Antibody Fv variants against a Bacillales YdhG-like domain-containing protein

The target was a YdhG-like domain-containing protein from Bacillales, possibly a single domain of it. The site spanned one side of a helix, several strands and the neighbouring loops.

Target sequence: MASKRTVGKQSAKLDGHQQVVEFLKQLEHPLKAEIEEVRSIVLQAKEGITEQIKWNAPSFCFQNEDRVTFNLQGKGFFRLVFHCGAKKKAQATAGRLFQDSTGLLEWVADDRAIIKFTDRNDVEAKKDRLAEVVVRWLEVTS

Starting Fv: VH: QVQLVQSGAEVKKPGASVKVSCKAFGYTFILYGIHWVRQAPGQGLEWVGWINPFFGTTNYAQKFQGRVTMTRDTSISTAYMELSRLRSDDTAVYYCARLDNIDLTDDIWGQGTMVTVSS VL: DIQMTQSPSSVSASVGDRVTIACRASESISSYLNWYQQRPGKAPQLLIYAASNRASGVPSRFSGSGSGTDFTLTINSLQPEDFATYYCQQMKDELSTFGGGTKLEIK

Predicted starting complex, target first:
Amino acid sequence: MASKRTVGKQSAKLDGHQQVVEFLKQLEHPLKAEIEEVRSIVLQAKEGITEQIKWNAPSFCFQNEDRVTFNLQGKGFFRLVFHCGAKKKAQATAGRLFQDSTGLLEWVADDRAIIKFTDRNDVEAKKDRLAEVVVRWLEVTS
Amino acid sequence: QVQLVQSGAEVKKPGASVKVSCKAFGYTFILYGIHWVRQAPGQGLEWVGWINPFFGTTNYAQKFQGRVTMTRDTSISTAYMELSRLRSDDTAVYYCARLDNIDLTDDIWGQGTMVTVSS
Amino acid sequence: DIQMTQSPSSVSASVGDRVTIACRASESISSYLNWYQQRPGKAPQLLIYAASNRASGVPSRFSGSGSGTDFTLTINSLQPEDFATYYCQQMKDELSTFGGGTKLEIK
Repeated sequence: MASKRTVGKQSAKLDGHQQVVEFLKQLEHPLKAEIEEVRSIVLQAKEGITEQIKWNAPSFCFQNEDRVTFNLQGKGFFRLVFHCGAKKKAQATAGRLFQDSTGLLEWVADDRAIIKFTDRNDVEAKKDRLAEVVVRWLEVTS
Repeated sequence: QVQLVQSGAEVKKPGASVKVSCKAFGYTFILYGIHWVRQAPGQGLEWVGWINPFFGTTNYAQKFQGRVTMTRDTSISTAYMELSRLRSDDTAVYYCARLDNIDLTDDIWGQGTMVTVSS
Repeated sequence: DIQMTQSPSSVSASVGDRVTIACRASESISSYLNWYQQRPGKAPQLLIYAASNRASGVPSRFSGSGSGTDFTLTINSLQPEDFATYYCQQMKDELSTFGGGTKLEIK
């Protein structure tokens, strides 16, 4: 969530966490329970992760930058998109940001990757590795 | 079939207001943003603003602040753009477009609505 | 608002030519930059997103590059269907701006 808000007037805007909670409360998705579980795993992966709605999607932020964002447009699946947000961190001459030892990331660019989830068993199979790769992504992009 | 269908052409006098509608079909309306983009005859594309249909929140280009209002009715999957205090240089085709919020692209466009402002 | 300066405003070229179109942002927009093609009387169609990714179904002769403030669209080996107007679009911080456009005309 951005640290600066309009001061001095009651705002109709919800804070970032409240926006996500209200979004999910009203979400009609076949994998809603799995989406909420993945959200919990990401939020708990590292201290300092916050959440908000940005460009109409639930997004996870670290150090005031969006880094991991839900893609909920599929019906039989959903994805997490790992990205660098608005600021691209300078990197050496190497390609990908790091070598992913978890095997979860599907790289779509040198600084952008996805993880697809299809059902409860798929989330269970990936949850420990998901927490690990979230921490790694945030460390590399900090 | 995913599509956006806009209201018909409008002819307005200077000082009036116009409200253009954009009805969504074939997808979950509240999960995608709606951009409004206009194009004056023979000119380039100009972004007007966008609405988050879930919460009804908006951001507008600075040029349109105070003259544009974007709203929606989620019960009929329809977004609206109202432009007030019209002047002749507001004559344009007004498009709505669906925002793909992961790739941050306008991936589906309405057919456009011609708004003509003349005495 | 972030200003997007697109150049040239028009270019004349022949089938088979290589054309490069430039777009400059008034401040860094990272890689949040799209390219659209618009044919007369039609809505724009996405070509490139996130500076360098081709949209589905876009021929490989279209490529995008750049980050920060300076971006290019390159069309290799122009085809007759490529004569259209091209726009860049920035998508930073829940606001957007289009460049002024580049009209690509047959020579």

No experimental measurements were used, so all structures and binding effects are computational predictions. Binder residues carry a VH or VL label, and unlabelled residues belong to the target. Numbering is sequential along each chain.

Candidate 1. The predicted call for VH N101L + VL E94P was that binding went down. VH Asn101 in CDR-H3 had hydrogen-bonded to the backbone of Trp55 and Asn56, which a leucine side chain cannot do. VL Glu94 in CDR-L3 had rested against Lys54 and Trp55 and bonded to the Trp55 backbone, whereas proline only grazed Trp55. The pose shifted, and either loss could have mattered.

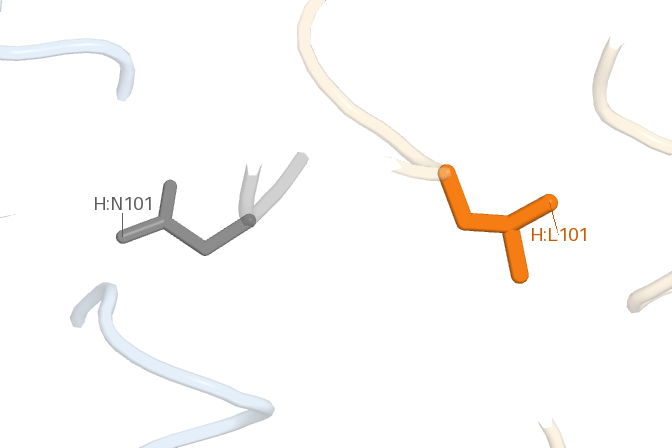
VH N101L, with the old binder laid onto the new pose (old side chain gray, new orange); target residues, blue in close-ups, were too distant to draw. The close-ups each come from a single predicted structure, whose polar contacts are dashed; the text goes by what most predictions agree on, which may be fewer bonds.

Candidate 2. Within CDR-H1, the VH L31S swap decreased predicted affinity. The backbone hydrogen bond to Asn56 survived, but the small, polar serine gave up leucine's contact with Phe23. This suggested that nonpolar cover for that helix ring was useful.

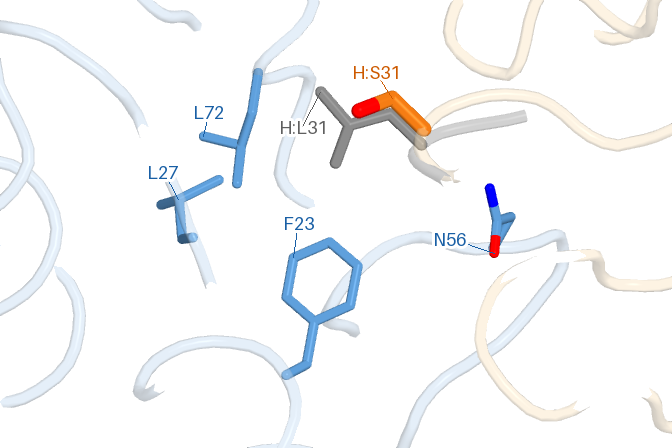
VH L31S with target Phe23, Leu27, Asn56 and Leu72.

Candidate 3. Predicted affinity for the VH F55L + VL S31P variant went down. VH Phe55 in CDR-H2 had lain against Gln19, Glu22, Phe23 and Ile53, and leucine kept only Gln19 and Ile53. VL position 31 hardly reached the target with either residue. The binder also moved, breaking the salt bridge from VH Asp103 to Arg112. The missing ring was a plausible cause, though it was not tested alone.

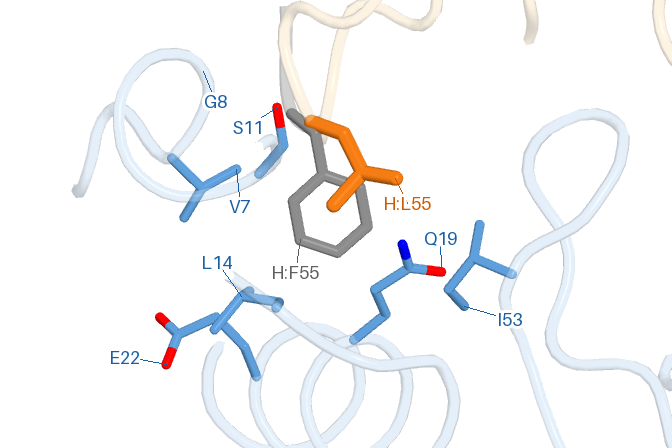
VH F55L with target residues including Gln19, Glu22 and Ile53.

Candidate 4. For VH D100E, the predicted outcome was essentially no change in affinity. This CDR-H3 aspartate had no lasting contact, and the longer glutamate just brushed Trp55. In a shifted pose, VH His35, VH Trp50 and VH Leu99 left Trp55, while VH Ile102 met it and VH Asp103 bonded to Asn71. These changes may have cancelled out, and the swap was not kept.

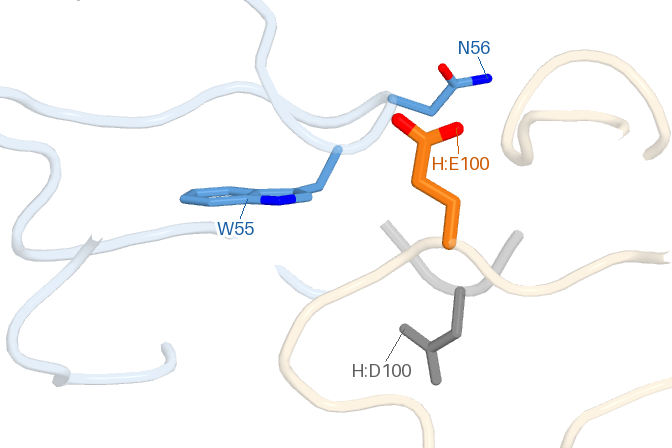
VH D100E with target Trp55 and Asn56, the old binder laid onto the new pose.

Candidate 5. Introducing VH F54R + VH L99F lowered the computed affinity. VH Phe54 in CDR-H2 had covered Phe23 and Gln26 on the helix, but arginine lay against Gln73 in an altered pose. VH position 99 touched Trp55 with either side chain. Putting a charge where a ring had met the helix was the likelier cause, although the swaps were not separated.

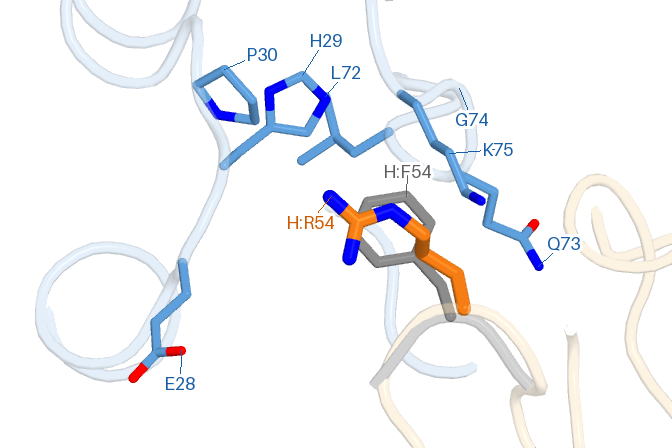
VH F54R with target residues including Leu72, Gln73 and Lys75, the old binder laid onto the new pose.

Candidate 6. The predicted call for VH P53T + VH I102A was that binding went sharply up. Threonine in CDR-H2 hydrogen-bonded to Asn56, which proline had only skimmed. Alanine in CDR-H3 gave up isoleucine's contacts with Thr69 and Val81 but kept Asn71 and a backbone bond to Arg112. The binder resettled, trading some old contacts for bonds from the VH Leu31 and VH Leu99 backbones to Gln73 and from VH Asn101 to Asn71. Less bulk against the strands may have allowed this, but neither swap could be credited alone. This became the best design so far.

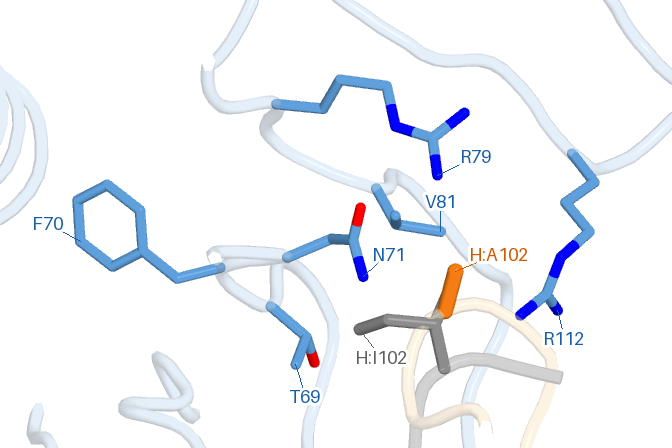
VH I102A with target residues including Thr69, Asn71, Val81 and Arg112.

Candidate 7. Within CDR-L3, the VL L95F swap did not appreciably alter predicted affinity. Both side chains only grazed Trp55, so the larger ring found no new contact. Leucine stayed.

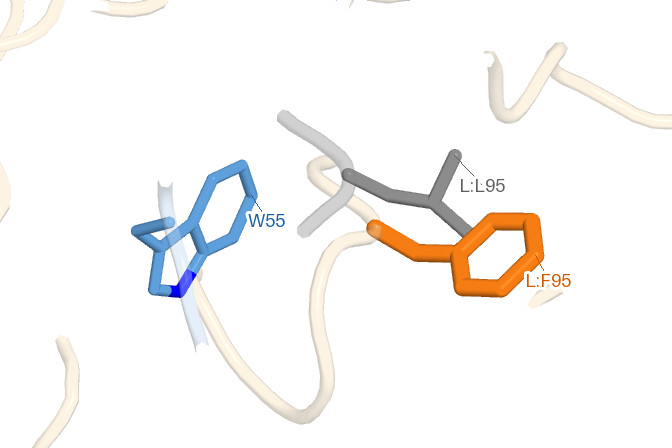
VL L95F with target Trp55.

Candidate 8. Predicted affinity for the VH F54P + VL E94D variant fell steeply. VH Phe54 had touched Phe23, Gln26 and Leu27, while proline reached only Phe23. The shorter VL Asp94 formed a salt bridge with Lys54 but lost glutamate's packing and backbone bond at Trp55. As the pose changed, VH His35 and VH Leu99 also left Trp55. Loosening two parts of the site together may explain the size of the drop.

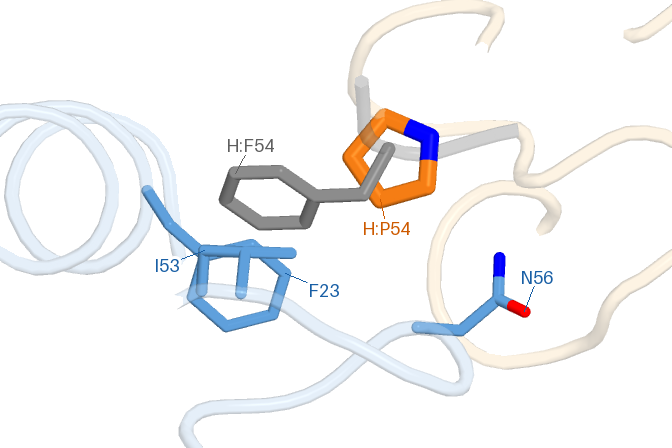
VH F54P with target Phe23, Ile53 and Asn56, the old binder laid onto the new pose.

Candidate 9. For VH I30R, the predicted outcome was a gain of affinity. The CDR-H1 isoleucine had offered only a backbone bond to Asn56. Arginine kept it and added a hydrogen bond to Gln26, a natural partner for a long polar donor. That apparently outweighed losing the VH Thr53 side-chain bond to Asn56 and VH Leu31 packing against Gln73. The swap was carried forward.

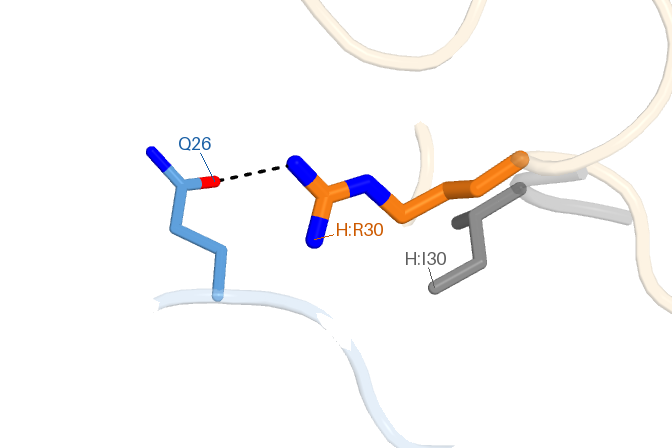
VH I30R with target Gln26.

Candidate 10. Introducing VH T58A + VH D103N left the computed affinity about where it was. In CDR-H2, alanine made a backbone-to-backbone bond with Thr6, where threonine had made only glancing contact. VH position 103 stayed at the fringe of Arg112, and VL Met91 slipped off Trp55. Neither swap was retained.

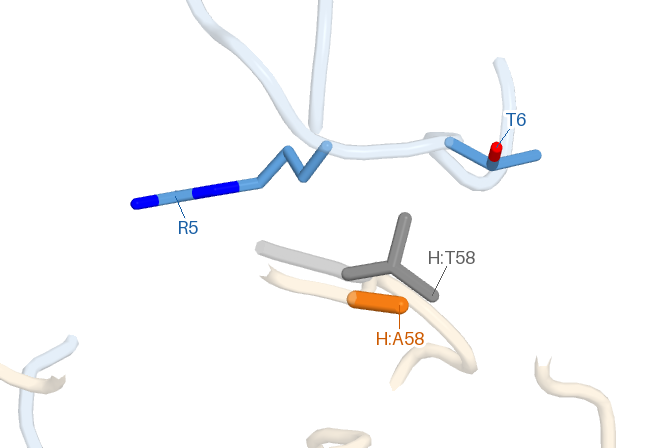
VH T58A with target Arg5 and Thr6.

Candidate 11. The predicted call for VH L99N was that binding went down. Asparagine preserved this CDR-H3 position's backbone bond to Gln73 but lost leucine's packing against Trp55. VL Met91 also left Trp55, and VH Phe55 left Ile53. A polar amide probably suited the indole ring less well, even though VH Asn101 gained contact with it.

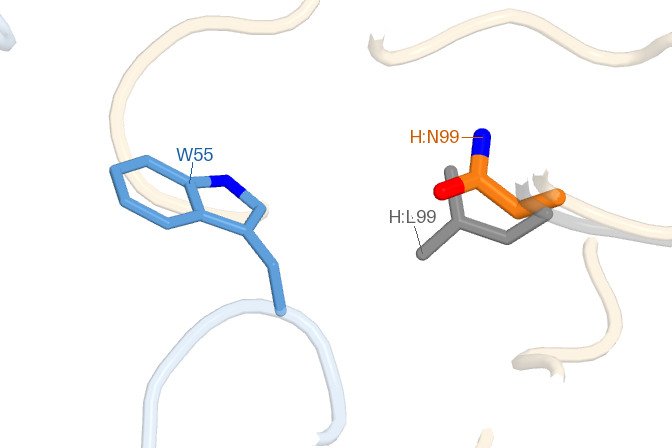
VH L99N with target Trp55.

Candidate 12. Within CDR-H3, VH D103N alone left predicted affinity about level. The starting salt bridge to Arg112 had already dwindled to a marginal contact, which asparagine matched. The charge therefore seemed dispensable in this pose. The swap was not kept.

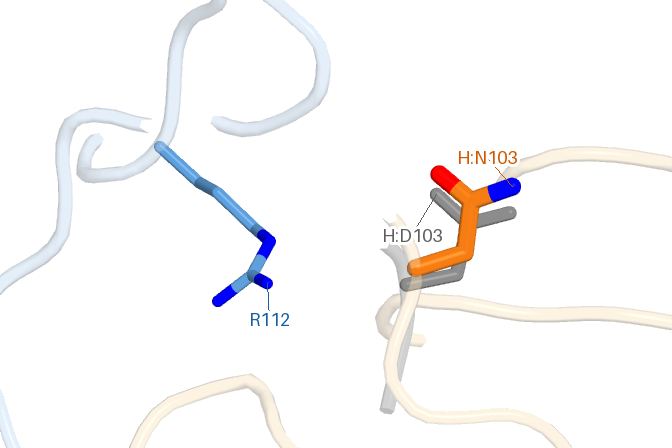
VH D103N with target Arg112.

Candidate 13. Predicted affinity for the VH L104Y variant stayed about the same. Tyrosine lay against Trp55 as leucine had, suggesting that either bulky side chain could serve here in CDR-H3. Bonds from VH Asn101 to the Phe70 backbone and from the VH Ala102 backbone to Arg112 disappeared without evident net cost. Leucine stayed.

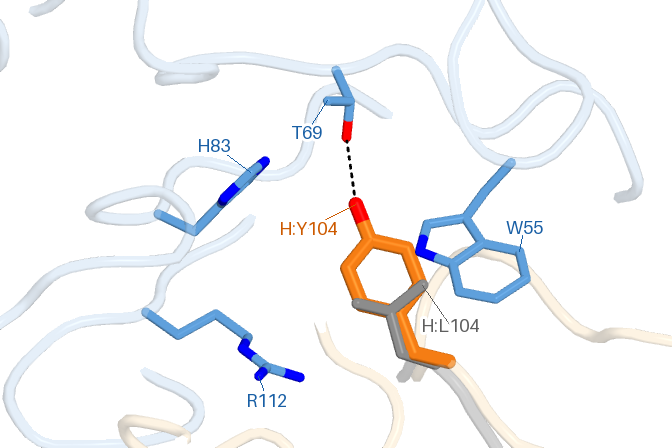
VH L104Y with target Trp55, Thr69, His83 and Arg112.

Candidate 14. For VH D103T + VL M91L, the predicted outcome was no real change in affinity. Threonine scarcely met Arg112, like aspartate before it, and leucine in CDR-L3 reproduced methionine's nonpolar contact with Trp55. Each apparently filled the old role, and neither was carried forward.

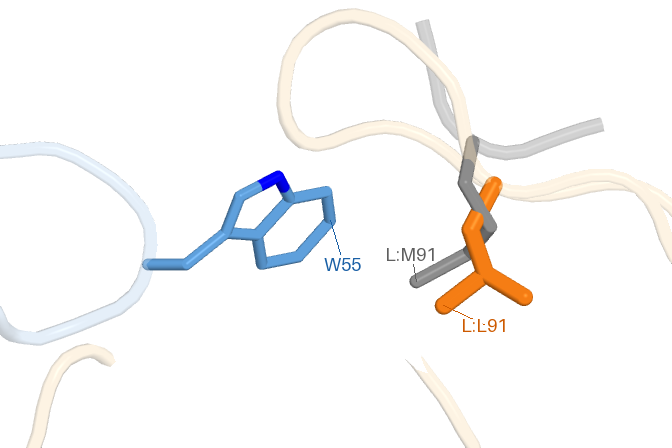
VL M91L with target Trp55.

Candidate 15. Introducing VH D106F raised the computed affinity. Neither residue at this CDR-H3 position made stable contact with the target, so direct contacts did not explain the gain. Elsewhere, VL Tyr32 met Arg112, VL Tyr49 met Val108 and VL Lys92 met Lys87, while VL Met91 left Trp55. Replacing a charge with a ring may have adjusted how VL sat. This became the best design so far.

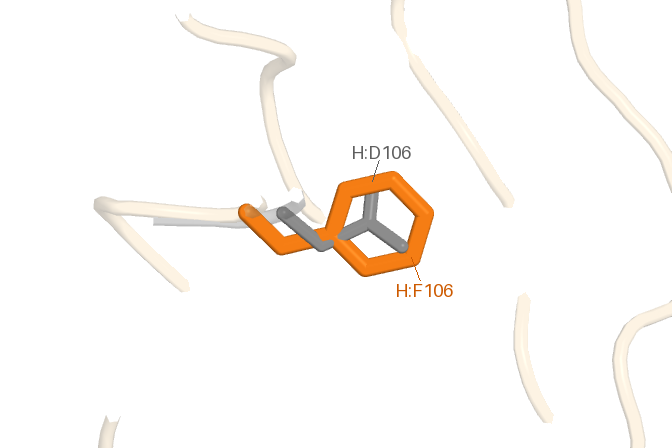
VH D106F, with no target residue near enough to draw.

Candidate 16. The predicted call for VH A102P + VH D103N was that binding went sharply down. Alanine had touched only Asn71, and proline added Thr69, Val81 and a backbone bond to Arg112. However, the pose moved, breaking backbone bonds from VH Leu31 to Gln73 and from VH Thr53 to Asn56. VH D103N again only skimmed Arg112 and had been neutral earlier, so proline's bulk or rigidity was the probable cause.

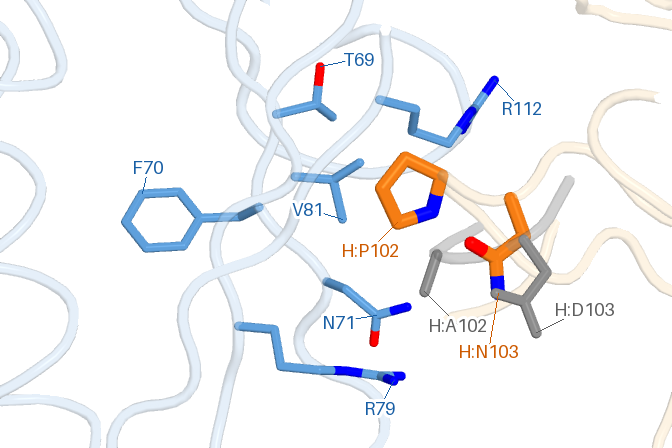
VH A102P + VH D103N with target residues including Thr69, Asn71, Val81 and Arg112.

Candidate 17. Within CDR-H3, the VH D100Y swap made little difference to predicted affinity. Aspartate had only brushed Asn71 and Gln73, whereas tyrosine leaned on Gln73 and hydrogen-bonded to Arg79. Lost contacts from VH Asn52 to Asn56, VL Tyr49 to Val108 and VL Lys92 to Lys87 may have offset this. The swap was not kept.

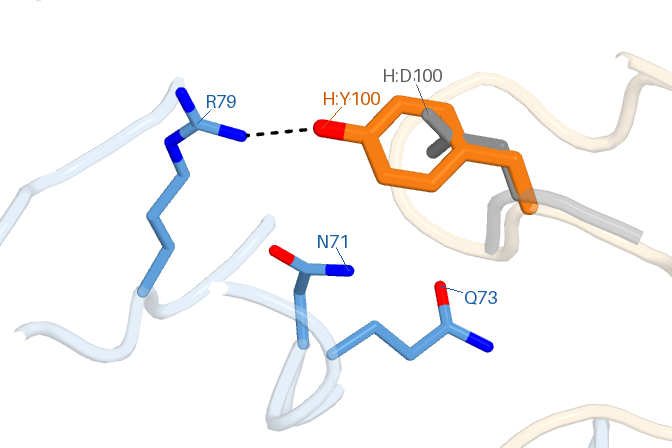
VH D100Y with target Asn71, Gln73 and Arg79.

The best design overall was candidate 15, carrying VH I30R + P53T + I102A + D106F with VL unchanged. Its predicted binding was far better than that of the start, and its interface was modelled with confidence.

Final Fv: VH: QVQLVQSGAEVKKPGASVKVSCKAFGYTFRLYGIHWVRQAPGQGLEWVGWINTFFGTTNYAQKFQGRVTMTRDTSISTAYMELSRLRSDDTAVYYCARLDNADLTFDIWGQGTMVTVSS VL: DIQMTQSPSSVSASVGDRVTIACRASESISSYLNWYQQRPGKAPQLLIYAASNRASGVPSRFSGSGSGTDFTLTINSLQPEDFATYYCQQMKDELSTFGGGTKLEIK

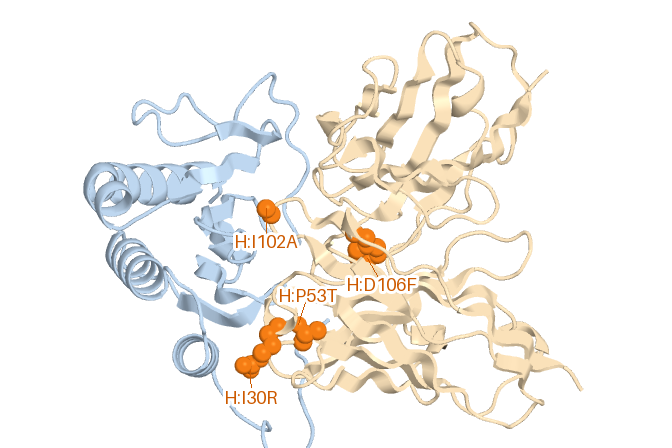
The final complex, with the target pale blue, the binder pale orange and side chains that differ from the start as orange spheres.

At the target's helix, the predictions favored aromatic rings at VH positions 54 and 55 against Phe23, leucine over serine at VH 31, and a long hydrogen-bond donor at VH 30 for Gln26. Around Trp55, they favored hydrophobic bulk at VH 99 and VH 104, with VH Asn101 and VL Glu94 bonding to the target backbone. The preferred pose combined threonine at VH 53 with a small alanine at VH 102 and placed binder backbone against Asn56 and Gln73. Phenylalanine at VH 106 seemed to help indirectly, while VH 100, VH 103 and VL 95 tolerated change.

The predictions disfavored small polar residues at VH 31 and VH 99. They also disfavored designs that removed either CDR-H2 phenylalanine, replaced VH Asn101 or VL Glu94, or put proline at VH 102, although that evidence came from paired swaps.